The starting design was a helical minibinder of 93 residues, its third and fourth helices lying across strands and loops of an EndoU nuclease domain-containing protein from Bacillota bacteria. All structures and binding effects here were computed, not measured, and may be mistaken.

Target: MVHNADYSTVVTPDMENKILEGERVGSSNRIKGGHSPKINDANPKYSVEVQQTFPDGTKKIKFITEFPDGNVSKIKTSTIFPDNWSDAKIIDSIKQVGDGVPIGKRIADNSYLYRDIIDGVQIEVIKQGNNVIAGYPTGGGTTGLPTGFTSK

Starting design: MDEILKGIYKKMKAEGADPEVLKPVQKIVEKILKKNPDPEKELFKIFSQIDKLLKKEISDPKEKDKQLEIIHQPLAKEYFKLRRKALAEKEKQ

A model of the two together, with the target as the first chain:
């Protein structure tokens, strides 16, 4: 069997920050992303409540963080990667998943969904062209498609 | 703590907190902090109960989101202020 992986998946520095630390949405108090295991109560930047620990070592959390303007984010619900995954491992795993075969398409923004298991962690990646726009662990066992995606 | 909380509730009211929401919010905050006065450990318990309250009391998602923001901001800002103070005191030891 021959895979047509082209190894062209791109994660920009801004997207790395969104995936790992989370990114403020414009001037609002909402956050997108935030999947690093560094999002925990030992990190003074965050306040975190663990909602669930999954068998694959990922965790569903709620967190808040302070913004430079003194405002605090709205509560973000996120699934974070296992505690022993480095930033580099997270980003490399997201690129590896994104280099696979897409399983869905979202017409609204012409993006594609990728899903695979890397070292026991099920990861979803969304790309527009070669650019990652989202990458996160699912908590495992996901078989359906996120909202807006249809089968490719 | 009581004076800080009174200021927080006054700010919530001034920013448009619904009185029918603010009253039970005050009860949640005061009950939790009376039982355990460590706000660093109680913040998400408080937020979790407030979130459940507003899901029951407000059906309009836009109004619910507005009320959550009005209530959460002053509590969350106070939480991080207290956390910075506690960390500064530990570093002096």
């Amino acid at each position: 069997m021959v895979h047509n992986a082209d190894y062209s998946t791109v994660v920009t520095p801004d997207m790395e920050n969104k995936i790992l630390e989370g990114e403020r949405v414009g001037s609002s108090n909402r956050i997108k992303g935030g999947h690093s295991p560094k999002i925990n109560d030992a990190n003074p930047k965050y306040s975190v409540e663990v909602q669930q620990t999954f068998p694959d070592g990922t965790k569903k959390i709620k967190f808040i963080t302070e913004f430079p303007d003194g405002n605090v984010s709205k509560i973000k619900t996120s699934t974070i990667f296992p505690d022993n995954w480095s930033d580099a491992k997270i980003i490399d795993s997201i690129k590896q998943v994104g280099d696979g075969v897409p399983i869905g398409k979202r017409i609204a923004d012409n993006s594609y969904l990728y899903r695979d298991i890397i070292d026991g962690v099920q990861i979803e990646v969304i790309k527009q062209g070669n650019n990652v726009i989202a990458g996160y662990p699912t908590g495992g066992g996901t078989t359906g498609l996120p909202t807006g995606f249809t089968s490719k | 703590m009581d004076e800080i909380l009174k200021g927080i509730y006054k700010k919530m009211k001034a920013e448009g907190a619904d009185p029918e929401v603010l009253k039970p919010v005050q009860k949640i905050v005061e009950k939790i902090l009376k039982k355990n006065p460590d706000p660093e450990k109680e913040l998400f318990k408080i937020f979790s109960q407030i979130d459940k309250l507003l899901k029951k009391e407000i059906s309009d998602p836009k109004e619910k989101d507005k009320q959550l923001e009005i209530i959460h901001q002053p509590l969350a800002k106070e939480y991080f202020k207290l956390r910075r103070k506690a960390l500064a005191e530990k570093e002096k030891q």

From helix 3, the binder's Phe44 sat among target residues Ser47, Val48, Glu49, Lys62, Phe63, Ile64 and Ile75. Helix 4 ran past the target's Val72, making hydrogen bonds along the way and a salt bridge toward each end. This was the first working design.

## Aspartate at 73

With aspartate in place of Gln73, predicted binding was far weaker. The glutamine, on helix 4, had rested against target Val72 and hydrogen-bonded to its backbone. Aspartate only grazed that loop, probably because it is shorter and cannot donate a hydrogen bond.

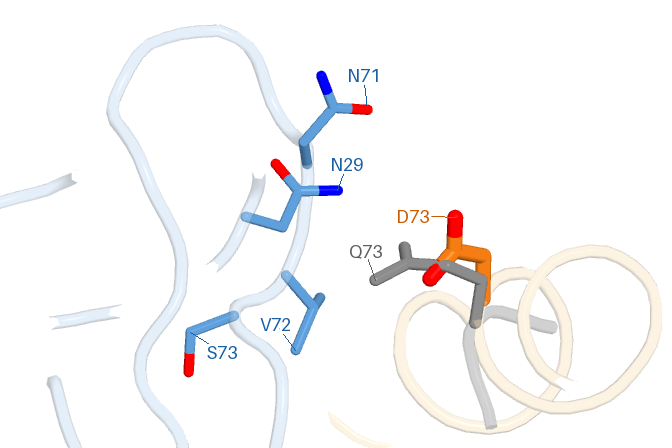
Aspartate (orange) in place of Gln73 (gray), with target Asn29, Asn71, Val72 and Ser73 in blue. In every panel, a dashed line is a polar contact in that particular model; some don't hold up in repeat predictions, and the text doesn't count them.

## Glutamate at 65

Glutamate in place of Asp65 left predicted binding essentially unchanged. Either acid formed a salt bridge from helix 4 to target Lys74, so the extra length apparently added nothing, and aspartate stayed.

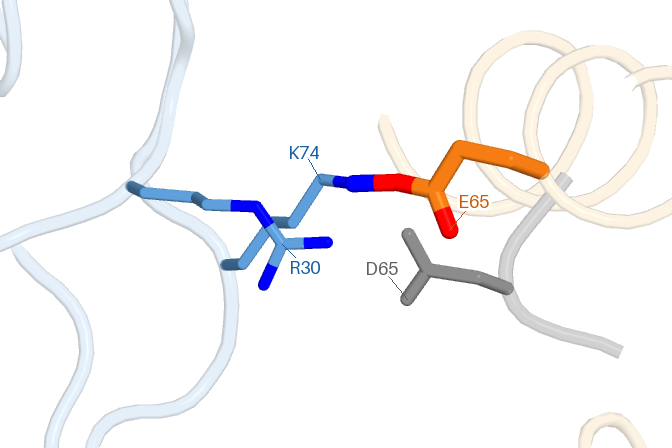
Glutamate in place of Asp65, with target Arg30 and Lys74.

## Histidine at 80

The mutant with histidine in place of Phe80 was expected to bind about as well as the working design. Phenylalanine had covered target Tyr46, Ile64, Thr65, Glu66 and Val72. Histidine kept only Tyr46 and hydrogen-bonded to target Ser47, which lost its bond to the binder's Tyr79. The broad packing seemed dispensable, but the edit was not kept.

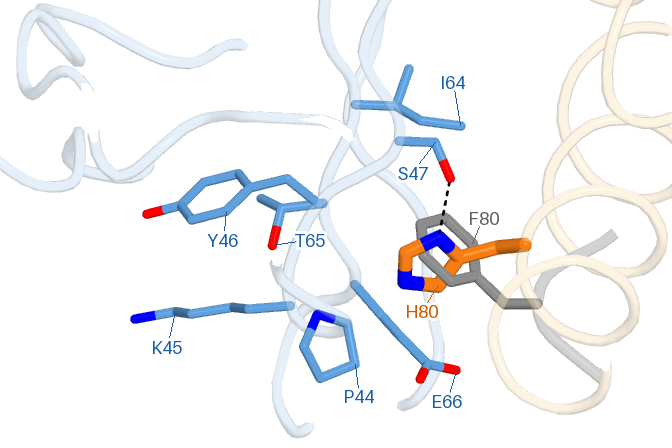
Histidine in place of Phe80, near target Tyr46, Ser47, Ile64 and Glu66.

## Lysine at 44, arginine at 73

Lysine in place of Phe44, together with arginine in place of Gln73, made predicted binding much weaker. The binder could no longer be placed reliably on the target, so there were no new contacts to interpret, and the two effects could not be separated.

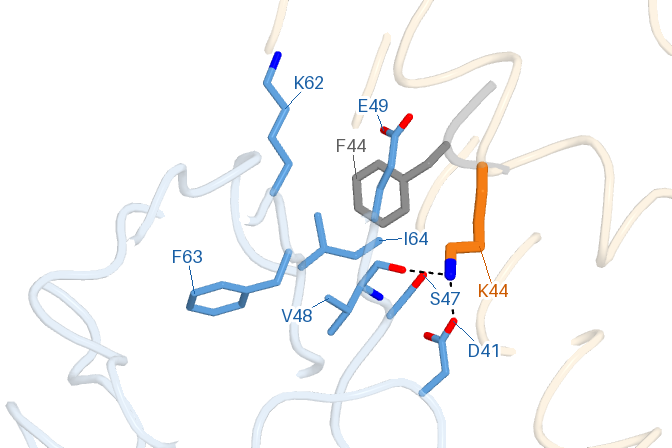
Lysine in place of Phe44, with target Asp41, Ser47, Glu49 and Lys62.

## Glycine at 36

Glycine in place of Asn36 made no real difference to the modelled interface. Neither residue in this binder loop held a lasting contact with the target, and asparagine was retained.

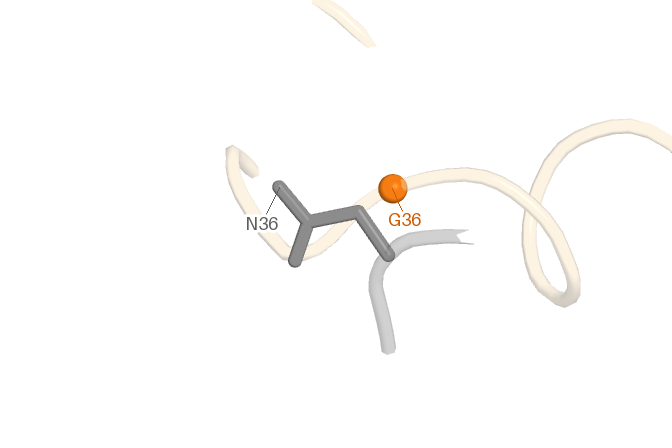
Glycine in place of Asn36, with no target residue near enough to draw.

## Lysine at 44, serine at 84

The modelled interface deteriorated with lysine in place of Phe44 and serine in place of Arg84. Lysine paired with target Asp41, touched Ser47 and bonded to the Val48 backbone, but gave up most of the ring's packing. Serine lost the salt bridge to target Glu66. The binder's Phe47 also left target Ile75, and its Lys55 approached the like-charged target Lys62. Either edit could have contributed.

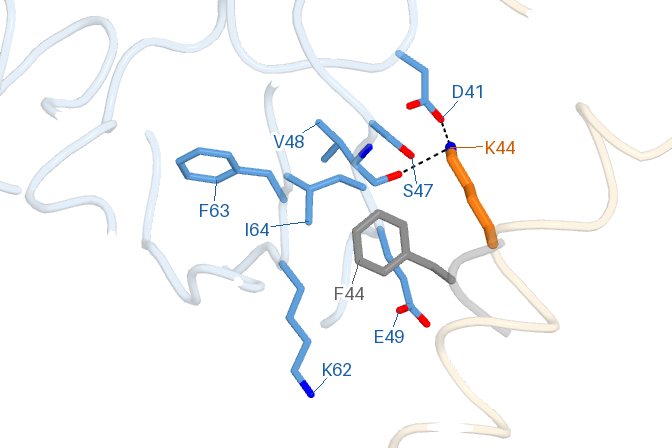
Lysine in place of Phe44, beside target Asp41, Ser47, Val48 and Lys62.

## Glutamate at 44

Glutamate in place of Phe44 was expected to give a far weaker binder. No trustworthy bound arrangement emerged, but this single edit showed that the position mattered by itself. Presumably a carboxylate was costly to bury where the ring had been, particularly beside target Glu49.

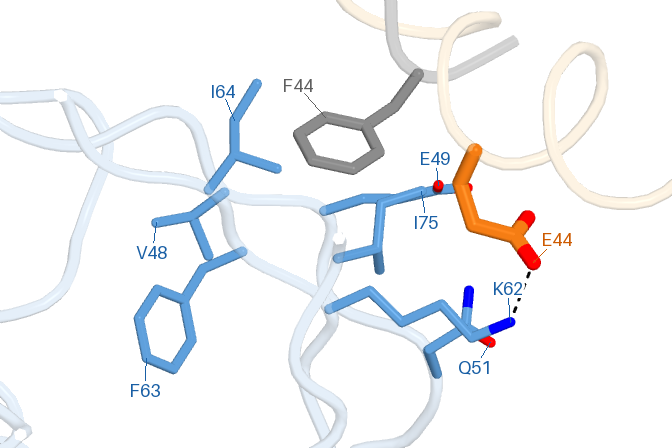
Glutamate in place of Phe44, with target Val48, Glu49, Lys62 and Ile75.

## Isoleucine at 73

Predicted binding was weaker with isoleucine in place of Gln73. It leaned on target Asn29 and Val72 but could not make the backbone hydrogen bond, and the binder's Phe44 lost touch with target Ile75. A new bond from binder Ser48 to target Glu49 evidently did not compensate.

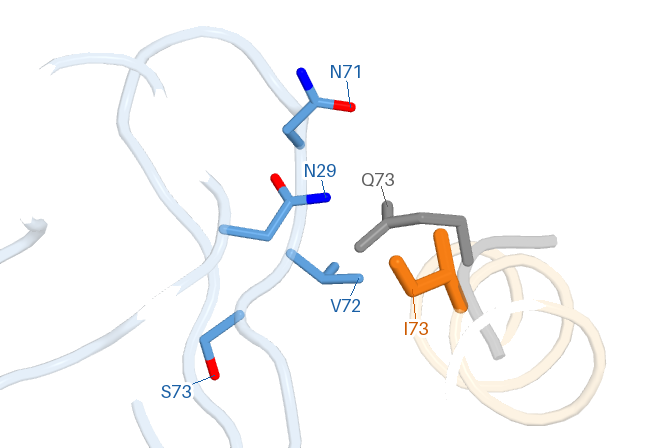
Isoleucine in place of Gln73, near target Asn29 and Val72.

## Lysine at 80

With lysine in place of Phe80, predicted binding held about level. Like histidine, lysine gave up packing and took over the hydrogen bond to target Ser47 from the binder's Tyr79, perhaps an even trade. The starting sequence remained the working design.

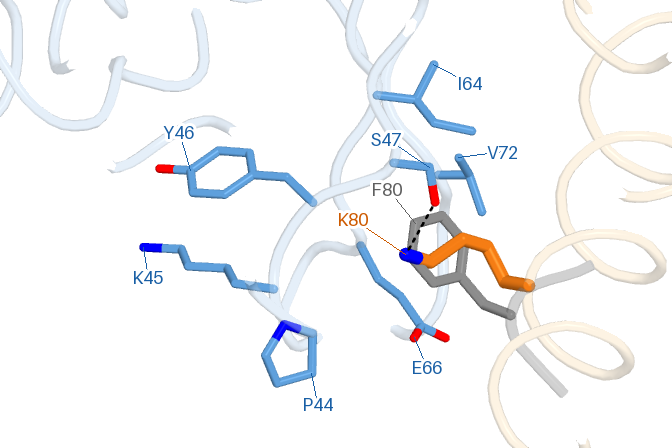
Lysine in place of Phe80, with target Tyr46, Ser47, Ile64 and Glu66.

## Phenylalanine at 43, methionine at 47

Phenylalanine in place of Leu43 and methionine in place of Phe47 improved the modelled interface. Leucine had only brushed target Ser47 and Ile64, whereas the larger ring settled against Ile64, and methionine preserved the contact with target Ile75. The binder's Tyr79 now reached Ile64 too. Better cover of this hydrophobic patch may explain the gain, though neither helix 3 edit was tested alone. Both entered the working design.

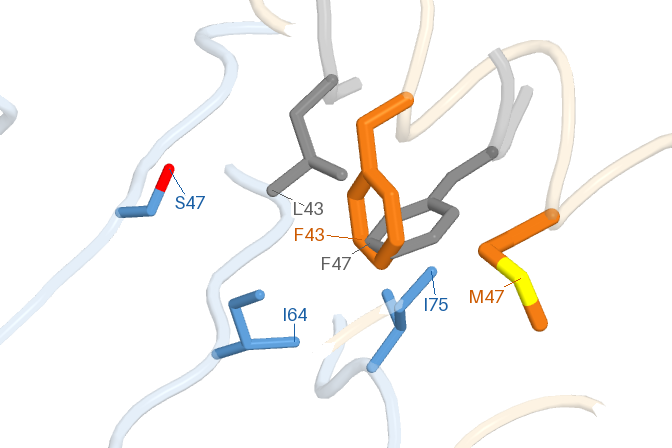
Phenylalanine in place of Leu43 and methionine in place of Phe47, with target Ser47, Ile64 and Ile75.

## Serine at 73

The mutant with serine in place of Gln73 was expected to be a weaker binder than the new working design. Glutamine had lain against target Asn71 and bonded to the Val72 backbone, while serine, likely too short, made no stable contact. The bond from the binder's neighbouring His72 to the backbone of target Ser73 also disappeared.

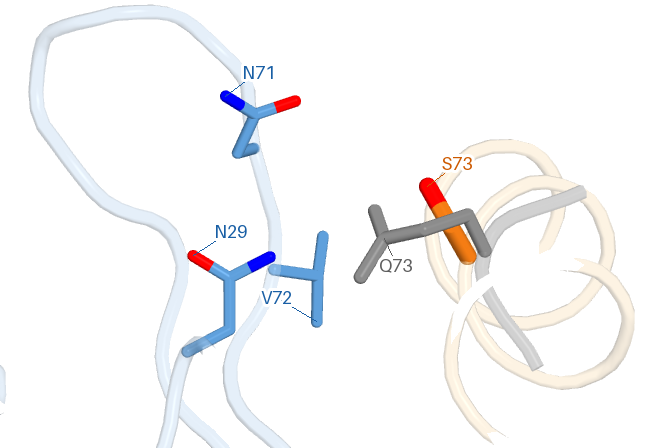
Serine in place of Gln73, with target Asn29, Asn71 and Val72.

## Leucine at 77

Leucine in place of Lys77 left predicted binding much as it was. Lysine had merely skimmed target Gly70, Asn71 and Val72 in the working design. Leucine made closer contact with Val72, to no evident benefit, and was not carried forward.

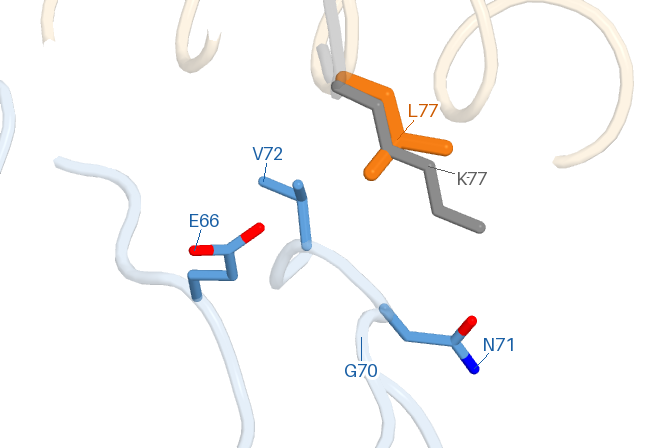
Leucine in place of Lys77, beside target Gly70, Asn71 and Val72.

## Methionine at 80

Predicted binding was stronger with methionine in place of Phe80. Methionine kept target Ile64, Glu66 and Val72 and released Tyr46, Ser47 and Thr65, so the contacts alone did not explain the gain. A flexible, nonpolar chain may have fitted more comfortably than a rigid ring or a charged lysine, although histidine and lysine were tried before helix 3 changed. The edit was kept.

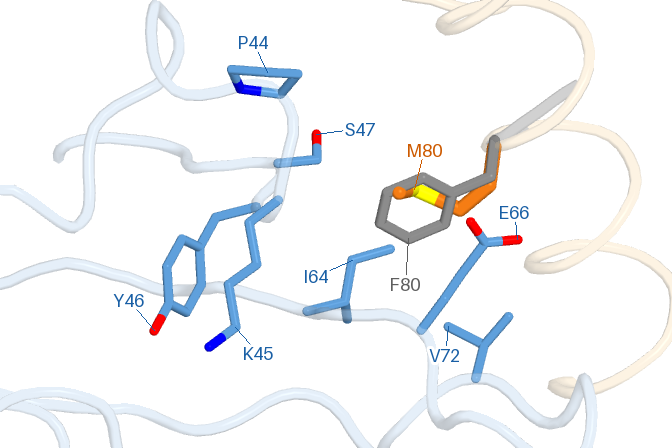
Methionine in place of Phe80, with target Ile64, Glu66 and Val72.

## Leucine at 44, glutamate at 87

With leucine in place of Phe44 and glutamate in place of Leu87, the modelled interface deteriorated sharply. Leucine still reached target Val48, Glu49 and Ile75, but not Ser47, Lys62 or Phe63. Glutamate, late in helix 4, lost the nonpolar contact with target Pro44. Both edits removed packing, so their shares of the loss were unclear.

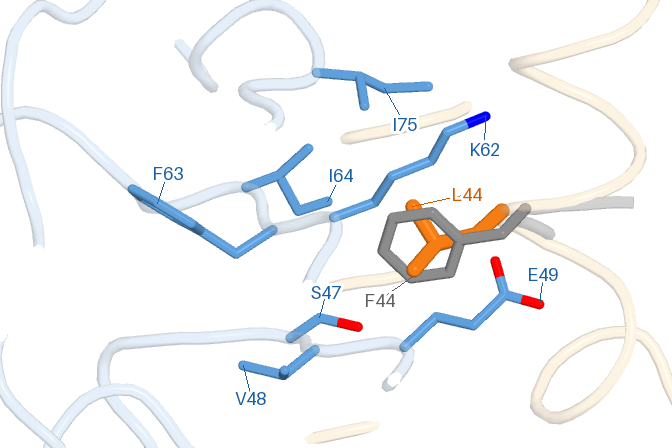
Leucine in place of Phe44, among target Val48, Glu49, Lys62, Phe63 and Ile75.

## Histidine at 79

Histidine in place of Tyr79 was expected to make a stronger binder. Tyrosine had hydrogen-bonded to target Ser47 and pressed against both Ser47 and Ile64. Histidine retained just the hydrogen bond, leaving no obvious cause among the contacts, though a smaller ring may have made that bond with less crowding. The edit joined the working design.

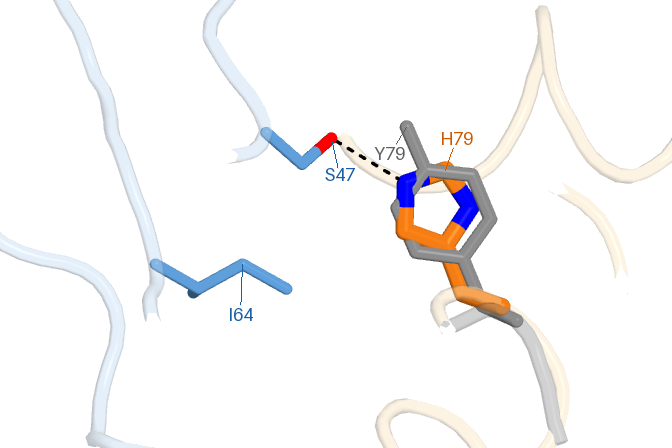
Histidine in place of Tyr79, with target Ser47 and Ile64.

## The resulting design and the target's preferences

The best design carried Phe43, Met47, His79 and Met80, and its predicted binding was far stronger than that of the start, with a confidently modelled interface.

Final design: MDEILKGIYKKMKAEGADPEVLKPVQKIVEKILKKNPDPEKEFFKIMSQIDKLLKKEISDPKEKDKQLEIIHQPLAKEHMKLRRKALAEKEKQ

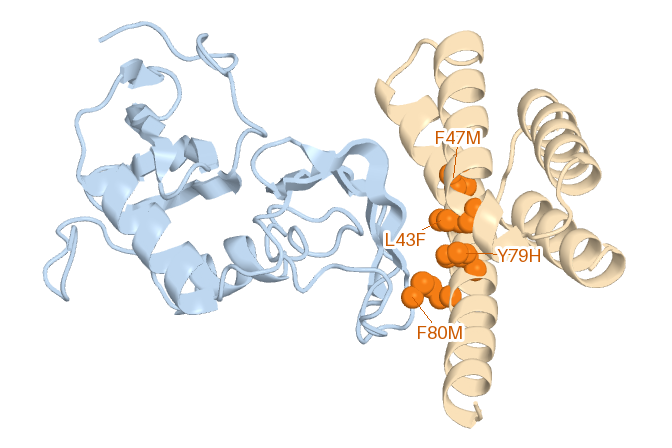
The final complex, with the target pale blue, the binder pale orange and side chains that differ from the start as orange spheres.

The predictions favored a binder that laid a large aromatic side chain, Phe44, on the target's strands, with nonpolar residues at 43 and 47 covering target Ile64 and Ile75. On helix 4 they favored glutamine at 73, long enough to hydrogen-bond to the backbone of target Val72, histidine at 79 as a partner for target Ser47, and flexible, nonpolar methionine at 80.

Around this core, the final model paired the binder's acidic Asp65 and Glu69 with target Lys74, and its basic Arg83 and Arg84 with target Asp41 and Glu66 respectively, while its Leu87 rested on target Pro44. The individual worth of these contacts was not established. Binder positions 36, 65 and 77 tolerated the one edit each received. What the predictions argued against was charge at 44, exchanging Gln73 for a shorter or nonpolar residue, and paired edits that gave up Phe44 along with Arg84 or Leu87.